Side-chain chemistry of a minibinder for a bacterial phosphocholine cytidylyltransferase family protein

How does a small helical protein hold on to a surface rich in charged and polar groups? This site on a bacterial phosphocholine cytidylyltransferase family protein mixes arginines, aspartates and histidines with nonpolar methionine and proline. A binder has to cover the nonpolar parts while offering partners to the polar groups it takes away from water.

The target sequence is: MRPRHAIILAAGMGTRLRPIGHHGPKGALVLHQRSIVEDSVQRLLHAGIERITLVTGYQADFYRSLADSMPAAINCVHNPEYADSGSMYSLYLAREQVDGDFLLLESDLIYEQRALSVVLEDPAENLLLLSGKTGAGDEVYVAADQEQRLLAMSKRRDELHGEIAGELVGISKISTGLFAAMCSHAGAHFRDRASLHLDYETDAMVAAGRNVPIYCVTIDDLLWSEIDDAAHYRRAVEIDRLIRNRDAAA

The 68-residue starting binder is: NGSFGNWSPVEREAWALLSKAKGEDAREIEQELDRALARNPDGRLTDEQAEAFVKALREAAERERRRR

A model of the two together, with the target as the first chain:
Amino acid sequence: MRPRHAIILAAGMGTRLRPIGHHGPKGALVLHQRSIVEDSVQRLLHAGIERITLVTGYQADFYRSLADSMPAAINCVHNPEYADSGSMYSLYLAREQVDGDFLLLESDLIYEQRALSVVLEDPAENLLLLSGKTGAGDEVYVAADQEQRLLAMSKRRDELHGEIAGELVGISKISTGLFAAMCSHAGAHFRDRASLHLDYETDAMVAAGRNVPIYCVTIDDLLWSEIDDAAHYRRAVEIDRLIRNRDAAA
Amino acid sequence: NGSFGNWSPVEREAWALLSKAKGEDAREIEQELDRALARNPDGRLTDEQAEAFVKALREAAERERRRR
């Protein structure tokens, strides 16, 4: 059954965006008319998502106001440790919101609608969306086996063994079984290491994926970008225009 | 006016260096910078903080250049 729930990890401070004059949370960035997180929420609703959880942190009132303004069932879960925690801690805080399979998204993305269609229509229970080469900088490379099962992820290509299947987009379909394994790994880490720094993808998913199969689907020509710094921003202005053109043509 | 219009010269330098920064050392410096910004009431670096981050970022860039 297709997920009807999405979780957006929206706690980040957007520190590398300050040089372009953006002081708000990453999801509040505006490329054209609306914030990128508002655009993402509208795409999720169009794709049939019925409930959205925003994990907030930095300047959370922006997201609360967004949730109040929209007609969908949107709730916020707050991460008070946003300046001193990783993305898996944010996801971990949302664990009581999970009652079935869900889509997991990062908040700093622009992407075309078919990113969601491809992920939701794929029969795999646990699925990562990958793209082809972007040249964007700070890429997360993903290694997979011959059956497209996740083996490893790294920002350093030379750390990976096996075939590189693509670059991580940050849109994932996650079963309750995978989520439970990720949370178990994360809980042990938080207790044993006295640290809240753990990445949902390169740490928790890779660890859980050793026992719970996670598959990859690659869209080589996907129109998308993360926006984490000024160079990403400059690329994203043009990519956003192309996405809007494709939307109008559809 | 952009947000840079009210930044001190040393704050601008810190941000410029961070935008070019690479490697493990730069990531650790960014985490410390995030903690500092979160504690500061105006969400900005003081001049003393910015000077320290400029020094740290220049040293990290020198180490990264030597690895090449």
């Amino acid at each position: 059954m297709r997920p009807r729930h999405a979780i957006i990890l929206a706690a980040g401070m957007g520190t590398r965006l300050r040089p372009i004059g953006h002081h708000g949370p990453k999801g509040a960035l505006v490329l054209h008319q609306r914030s990128i997180v508002e655009d993402s929420v509208q795409r999720l609703l169009h794709a049939g998502i019925e409930r959205i959880t925003l994990v907030t942190g930095y300047q959370a009132d922006f997201y609360r106001s967004l949730a109040d303004s929209m007609p969908a069932a949107i709730n916020c879960v707050h991460n008070p440790e946003y300046a001193d925690s990783g993305s898996m801690y944010s996801l971990y805080l949302a664990r009581e919101q999970v009652d079935g399979d869900f889509l997991l998204l990062e908040s700093d993305l622009i992407y075309e609608q078919r990113a969601l269609s491809v992920v939701l229509e794929d029969p795999a229970e646990n699925l990562l969306l990958l793209s082809g080469k972007t040249g964007a900088g700070d890429e997360v490379y993903v290694a997979a086996d011959q059956e497209q099962r996740l083996l490893a992820m790294s920002k350093r290509r030379d750390e990976l063994h096996g075939e590189i299947a693509g670059e991580l987009v940050g849109i994932s379909k996650i079963s309750t079984g995978l989520f439970a394994a990720m949370c178990s790994h994360a809980g042990a880490h938080f207790r044993d290491r006295a640290s809240l720094h753990l990445d949902y993808e390169t740490d928790a998913m890779v660890a859980a994926g050793r026992n719970v199969p996670i598959y990859c689907v690659t869209i080589d020509d996907l129109l998308w970008s993360e926006i984490d710094d000024a160079a990403h921003y400059r690329r994203a202005v043009e990519i956003d225009r192309l996405i809007r053109n494709r939307d109008a043509a559809a | 006016n952009g947000s840079f219009g009210n930044w001190s010269p040393v704050e601008r330098e810190a941000w410029a260096l961070l935008s070019k920064a690479k490697g493990e050392d730069a990531r650790e410096i960014e985490q410390e910078l995030d903690r500092a910004l979160a504690r500061n009431p105006d969400g900005r670096l003081t001049d003393e903080q910015a000077e320290a981050f400029v020094k740290a970022l220049r040293e990290a860039a020198e180490r990264e250049r030597r690895r090449r």

All structures and binding effects here are computed rather than measured. Each round mutates the binder and compares it with the parent, meaning the best design so far.

Does the K20E variant gain or lose affinity for the target? Neither, by prediction. Binder position 20, in helix 2, makes no steady contact with the target as lysine or glutamate, which probably explains why the charge reversal passes unnoticed. The starting design stays the parent.

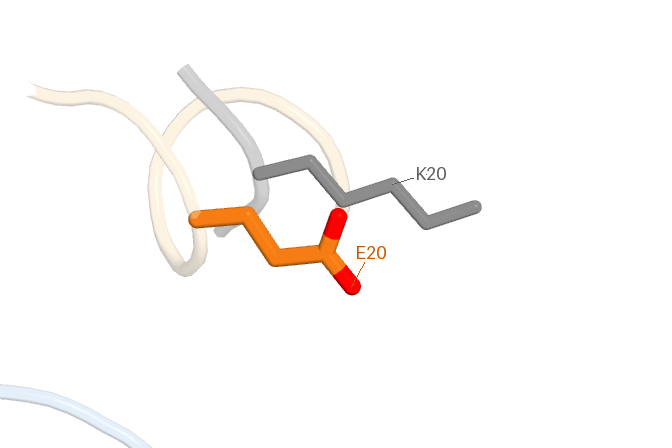
K20E is shown with the old side chain gray and the new one orange; target residues, blue in close-ups, are too distant to appear here. These views use one predicted model apiece and draw its polar contacts as dashes; a bond that most other predictions lack is treated as absent in the text.

Would A21R+R35V hurt how the binder sticks? No, it is expected to have little effect. Binder loop residue Ala21 only grazes target Arg16, whereas Arg21 makes a backbone hydrogen bond to it. In helix 3, Val35 still rests against target Asp84 but lacks the salt bridge of Arg35, and binder Leu18 loses its packing with target Arg16. Gains and losses may cancel, and neither mutation is kept.

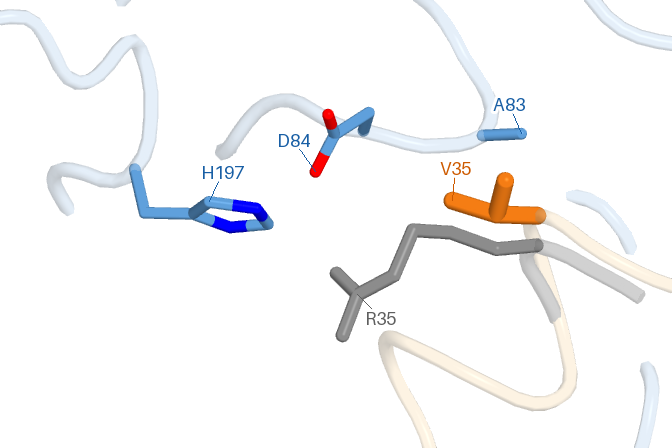
R35V is shown beside target Ala83, Asp84 and His197.

Would W15Q+L33W tighten or loosen the grip? It is predicted to loosen it. In the parent, Trp15 of helix 2 lies against target Thr15, Arg18 and Pro19, while Leu33 of helix 3 just brushes that threonine. The variant cannot be placed reliably on the target. Losing the ring at 15 or adding bulk at 33 could be responsible, and the parent stands.

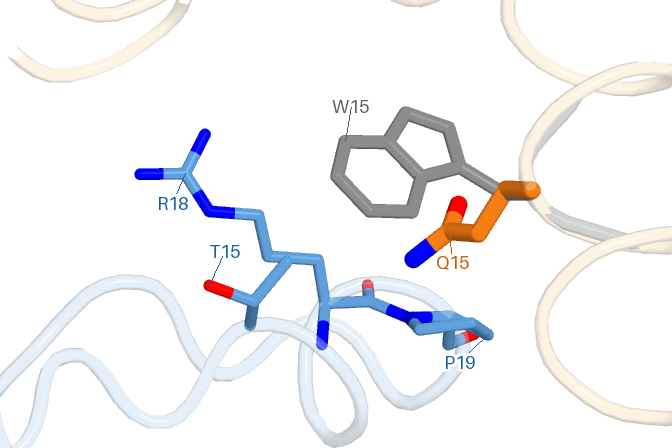
W15Q is overlaid on the parent's pose, with target Thr15, Arg18 and Pro19.

What is the effect of W7E on binding? Positive, as modelled. Binder loop residue Trp7 leans on target Arg18, whereas Glu7 hydrogen-bonds to target His23. Binder Phe4 also shifts from target Pro19 to that histidine. A polar partner for the imidazole seems to suit this loop better than a bulky ring, and the variant becomes the parent.

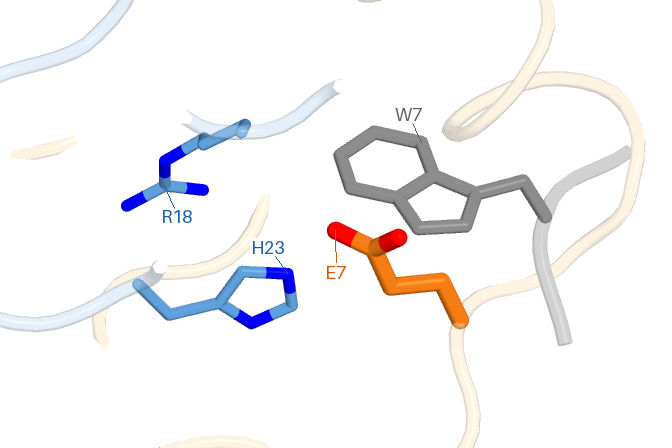
W7E is shown with target Arg18 and His23.

Does F4N+W15D gain or lose affinity? It loses a great deal of predicted affinity and is dropped. The binder gives up Phe4 of helix 1, against target His23, and Trp15, against target Thr15, Arg18 and Pro19, and no dependable bound structure emerges. Small polar groups probably cannot replace these rings, though each mutation's share is unknown.

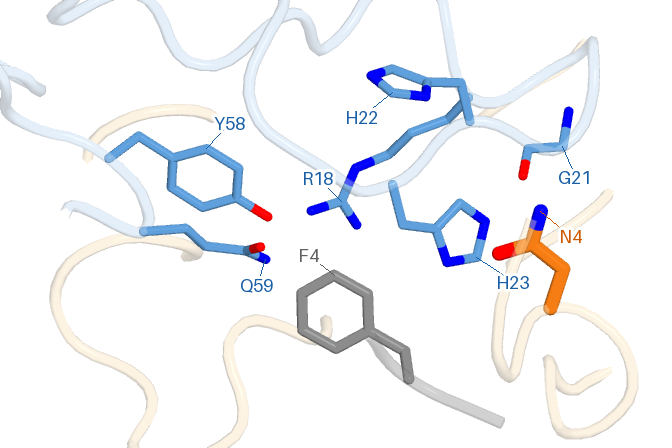
F4N is overlaid on the parent's pose, near target residues including Arg18, Gly21 and His23.

Would W15N+A38F hurt binding? Yes, it is predicted to hurt badly, so the parent stays. Binder Trp15 is again removed, while Ala38 in helix 3, which skims target Met13, Tyr82 and Ala83, becomes much larger. The variant's placement is uncertain, so lost packing and new crowding are both only possibilities.

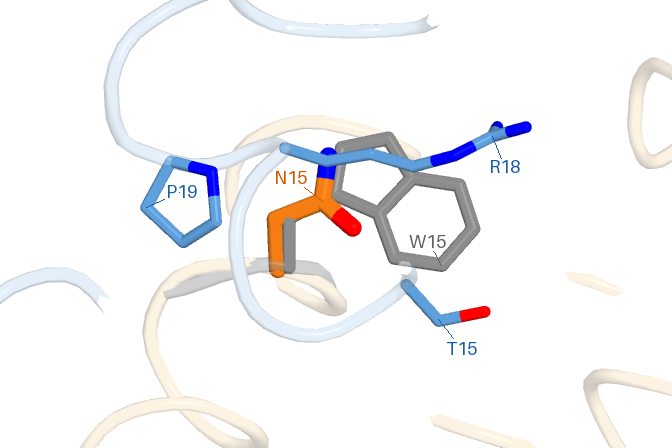
W15N is overlaid on the parent's pose, beside target Thr15, Arg18 and Pro19.

Would K20E+Q31R tighten or loosen the grip? Tighten it greatly, according to the prediction. In binder helix 3, Gln31 hardly reaches target Ala83 and His197, but the longer Arg31 settles against the histidine. Elsewhere, binder Ser19 gains hydrogen bonds to the backbone of target Arg16 and Ala230, and binder Lys22 gains a salt bridge to target Asp138. Binder Glu20 still has no steady partner and is neutral alone in the first round, so Q31R is the likelier cause. Both mutations enter the parent.

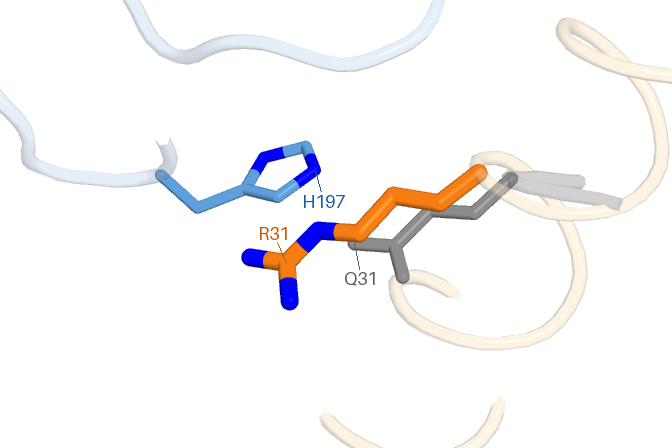
Q31R is shown next to target His197.

What does E7K+R31P do to binding? Negative, and strongly so in the model. Binder Lys7 loses the light touch of Glu7 on target His23. Binder Pro31 still meets target His197, but proline lacks an amide hydrogen and may distort helix 3. The binder's Ser19 hydrogen bonds vanish, as does its Leu18 packing against target Thr15. New contacts, including a salt bridge from binder Arg27 to target Asp138, apparently fail to compensate, and the pair is discarded.

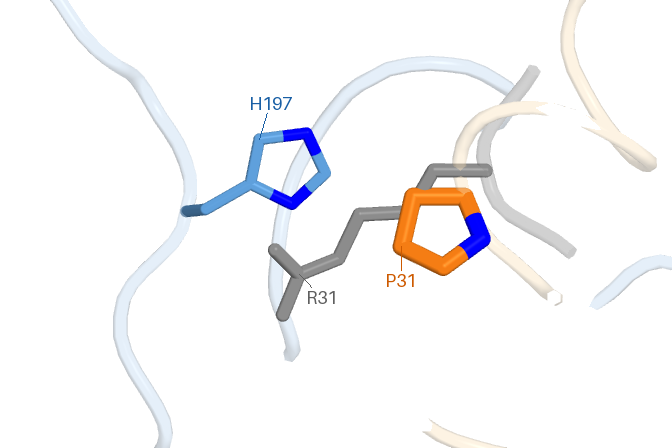
R31P is shown next to target His197.

Does W15A+L37Q gain or lose affinity? It is computed to lose affinity and is not kept. Binder Ala15 reaches only Pro19 of the target patch that tryptophan covers. In helix 3, Gln37 trades leucine's packing against target Met13 and Arg18 for a hydrogen bond to that arginine. The binder also loses its Lys22 salt bridge and the backbone hydrogen bond from its Gly43 to target Arg18. Reduced nonpolar coverage at either position could explain the result.

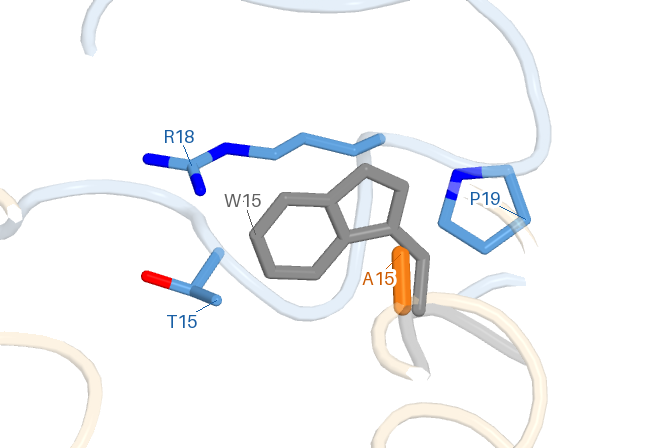
W15A is shown with target Thr15, Arg18 and Pro19.

Would R31Q hurt how the binder sticks? Yes, it is predicted to hurt. Binder Gln31 still lies against target His197, yet binder Ser19 loses its hydrogen bonds to the target backbone and its packing with target Pro19. With Glu20 still in the binder, this reversal isolates the value of arginine, which may help seat helix 2 indirectly. The parent keeps Arg31.

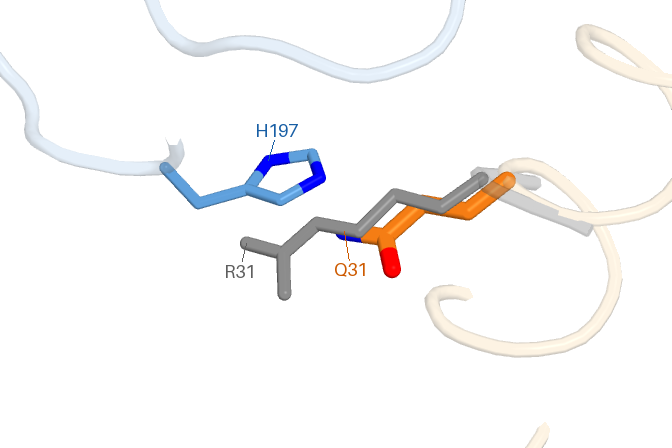
R31Q is shown beside target His197.

Would K22S tighten or loosen the grip? Loosen it, in the model. Binder loop residue Lys22 pairs with target Asp138, while the short, uncharged serine finds no lasting partner. The missing salt bridge is the likely cost, and lysine stays.

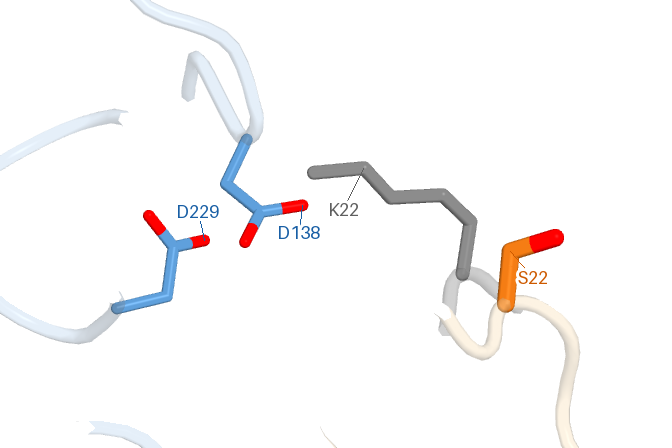
K22S is shown with target Asp138 and Asp229.

What is the effect of F4H+E7Q? Negative, by a wide predicted margin. Binder Phe4 lightly touches target Arg18 and His23, whereas His4 holds neither. Binder Glu7 grazes target His23, and Gln7 grazes both residues. Binder Ser19 also loses its hydrogen bond to target Arg16 and its packing with target Pro19. The faint contacts at the mutated positions do not explain so large a drop. The parent is unchanged.

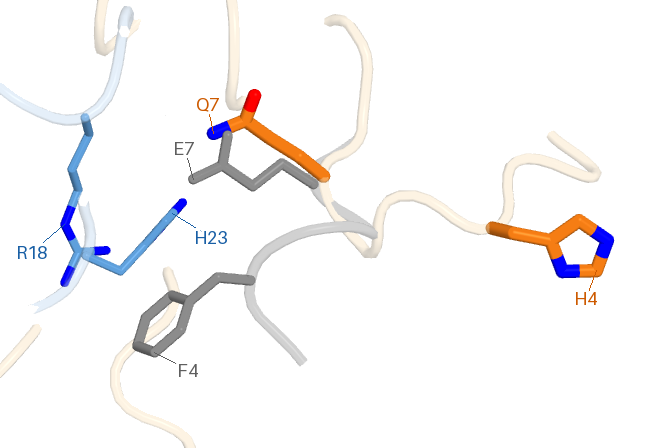
F4H+E7Q is shown with the parent overlaid on the variant's pose, near target Arg18 and His23.

Does R35E gain or lose affinity? Its predicted affinity falls sharply. Binder Arg35 lies against target Asp84 and forms a salt bridge with it, while the glutamate variant has no trustworthy placement. Valine is tolerated here alongside A21R in an earlier parent, so repulsion between carboxylates may matter more than the lost bridge. The parent retains arginine.

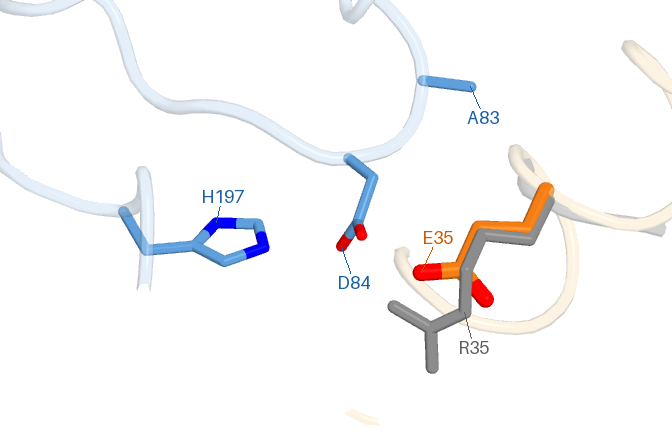
R35E is shown with target Ala83, Asp84 and His197.

Would E7N+L33Q hurt binding? Yes, severe harm is predicted, and neither mutation is kept. Binder Glu7 and Leu33 only brush target His23 and Thr15, respectively, and the variant cannot be positioned with confidence, so the contacts explain little. The charge at 7 may matter, or leucine may support the binder's own fold.

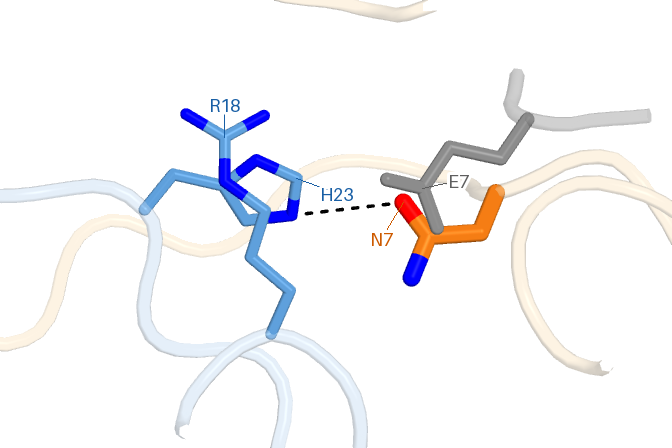
E7N is shown near target Arg18 and His23.

Would K22Y tighten or loosen the grip? It is expected to loosen it considerably. Binder Tyr22 makes no steady contact in place of the salt bridge to target Asp138, and binder Ser19 loses its hydrogen bond to target Arg16. Both a small and a large neutral replacement fall short, suggesting that the positive charge is what counts. The parent keeps Lys22.

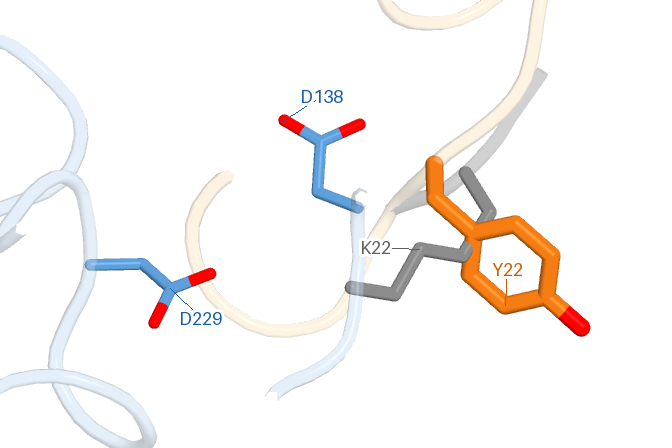
K22Y is shown with target Asp138 and Asp229.

What is the effect of W15Y? Positive, and strongly so by prediction. Binder Tyr15 preserves tryptophan's packing against target Thr15, Arg18 and Pro19 and adds a hydrogen bond to that arginine. A ring bearing a hydroxyl plausibly suits this partly nonpolar, partly charged patch. Binder Arg27 also comes to rest against target Arg16, despite their like charges. This variant becomes the parent.

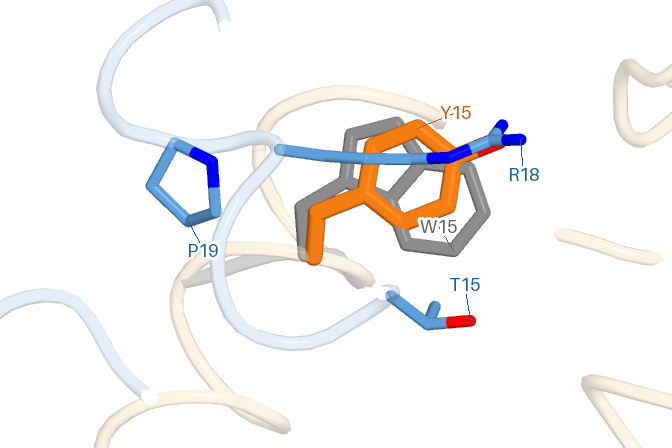
W15Y is shown with target Thr15, Arg18 and Pro19.

The best design of the series carries W7E+W15Y+K20E+Q31R. It is predicted to bind far better than the start, and its interface is modelled with confidence.

Its sequence is: NGSFGNESPVEREAYALLSEAKGEDAREIERELDRALARNPDGRLTDEQAEAFVKALREAAERERRRR

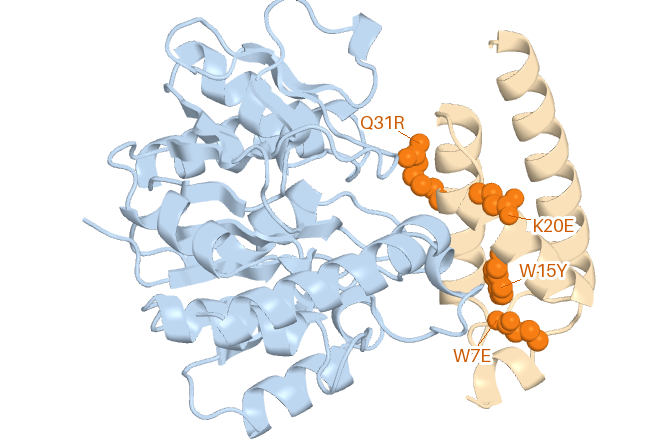
The whole final complex is shown with the target pale blue, the binder pale orange and the side chains that differ from the start as orange spheres.

What, then, does this target want from a binder? The predictions favor an aromatic ring at binder position 15, preferably tyrosine, over target Thr15, Arg18 and Pro19. They also favor long, positive side chains, with binder Lys22 facing target Asp138, binder Arg31 against target His197 and binder Arg35 facing target Asp84. At binder position 7, they prefer a glutamate able to hydrogen-bond to target His23.

Other modelled contacts support these, though none is tested alone. Binder Ser19 hydrogen-bonds to the target backbone, binder Glu30 pairs with target Arg16, and binder Asp34 hydrogen-bonds to target Thr15. The binder's Leu18 and Leu37 supply nonpolar packing, while its position 20 accepts either charge.

The predictions argue against giving the binder an acid at 35, a neutral residue at 22 or glutamine at 31. Less certainly, because the mutations come in pairs, they disfavor nonaromatic residues at 15, proline within helix 3, and replacing binder Phe4 or Leu33 merely because their contacts look slight.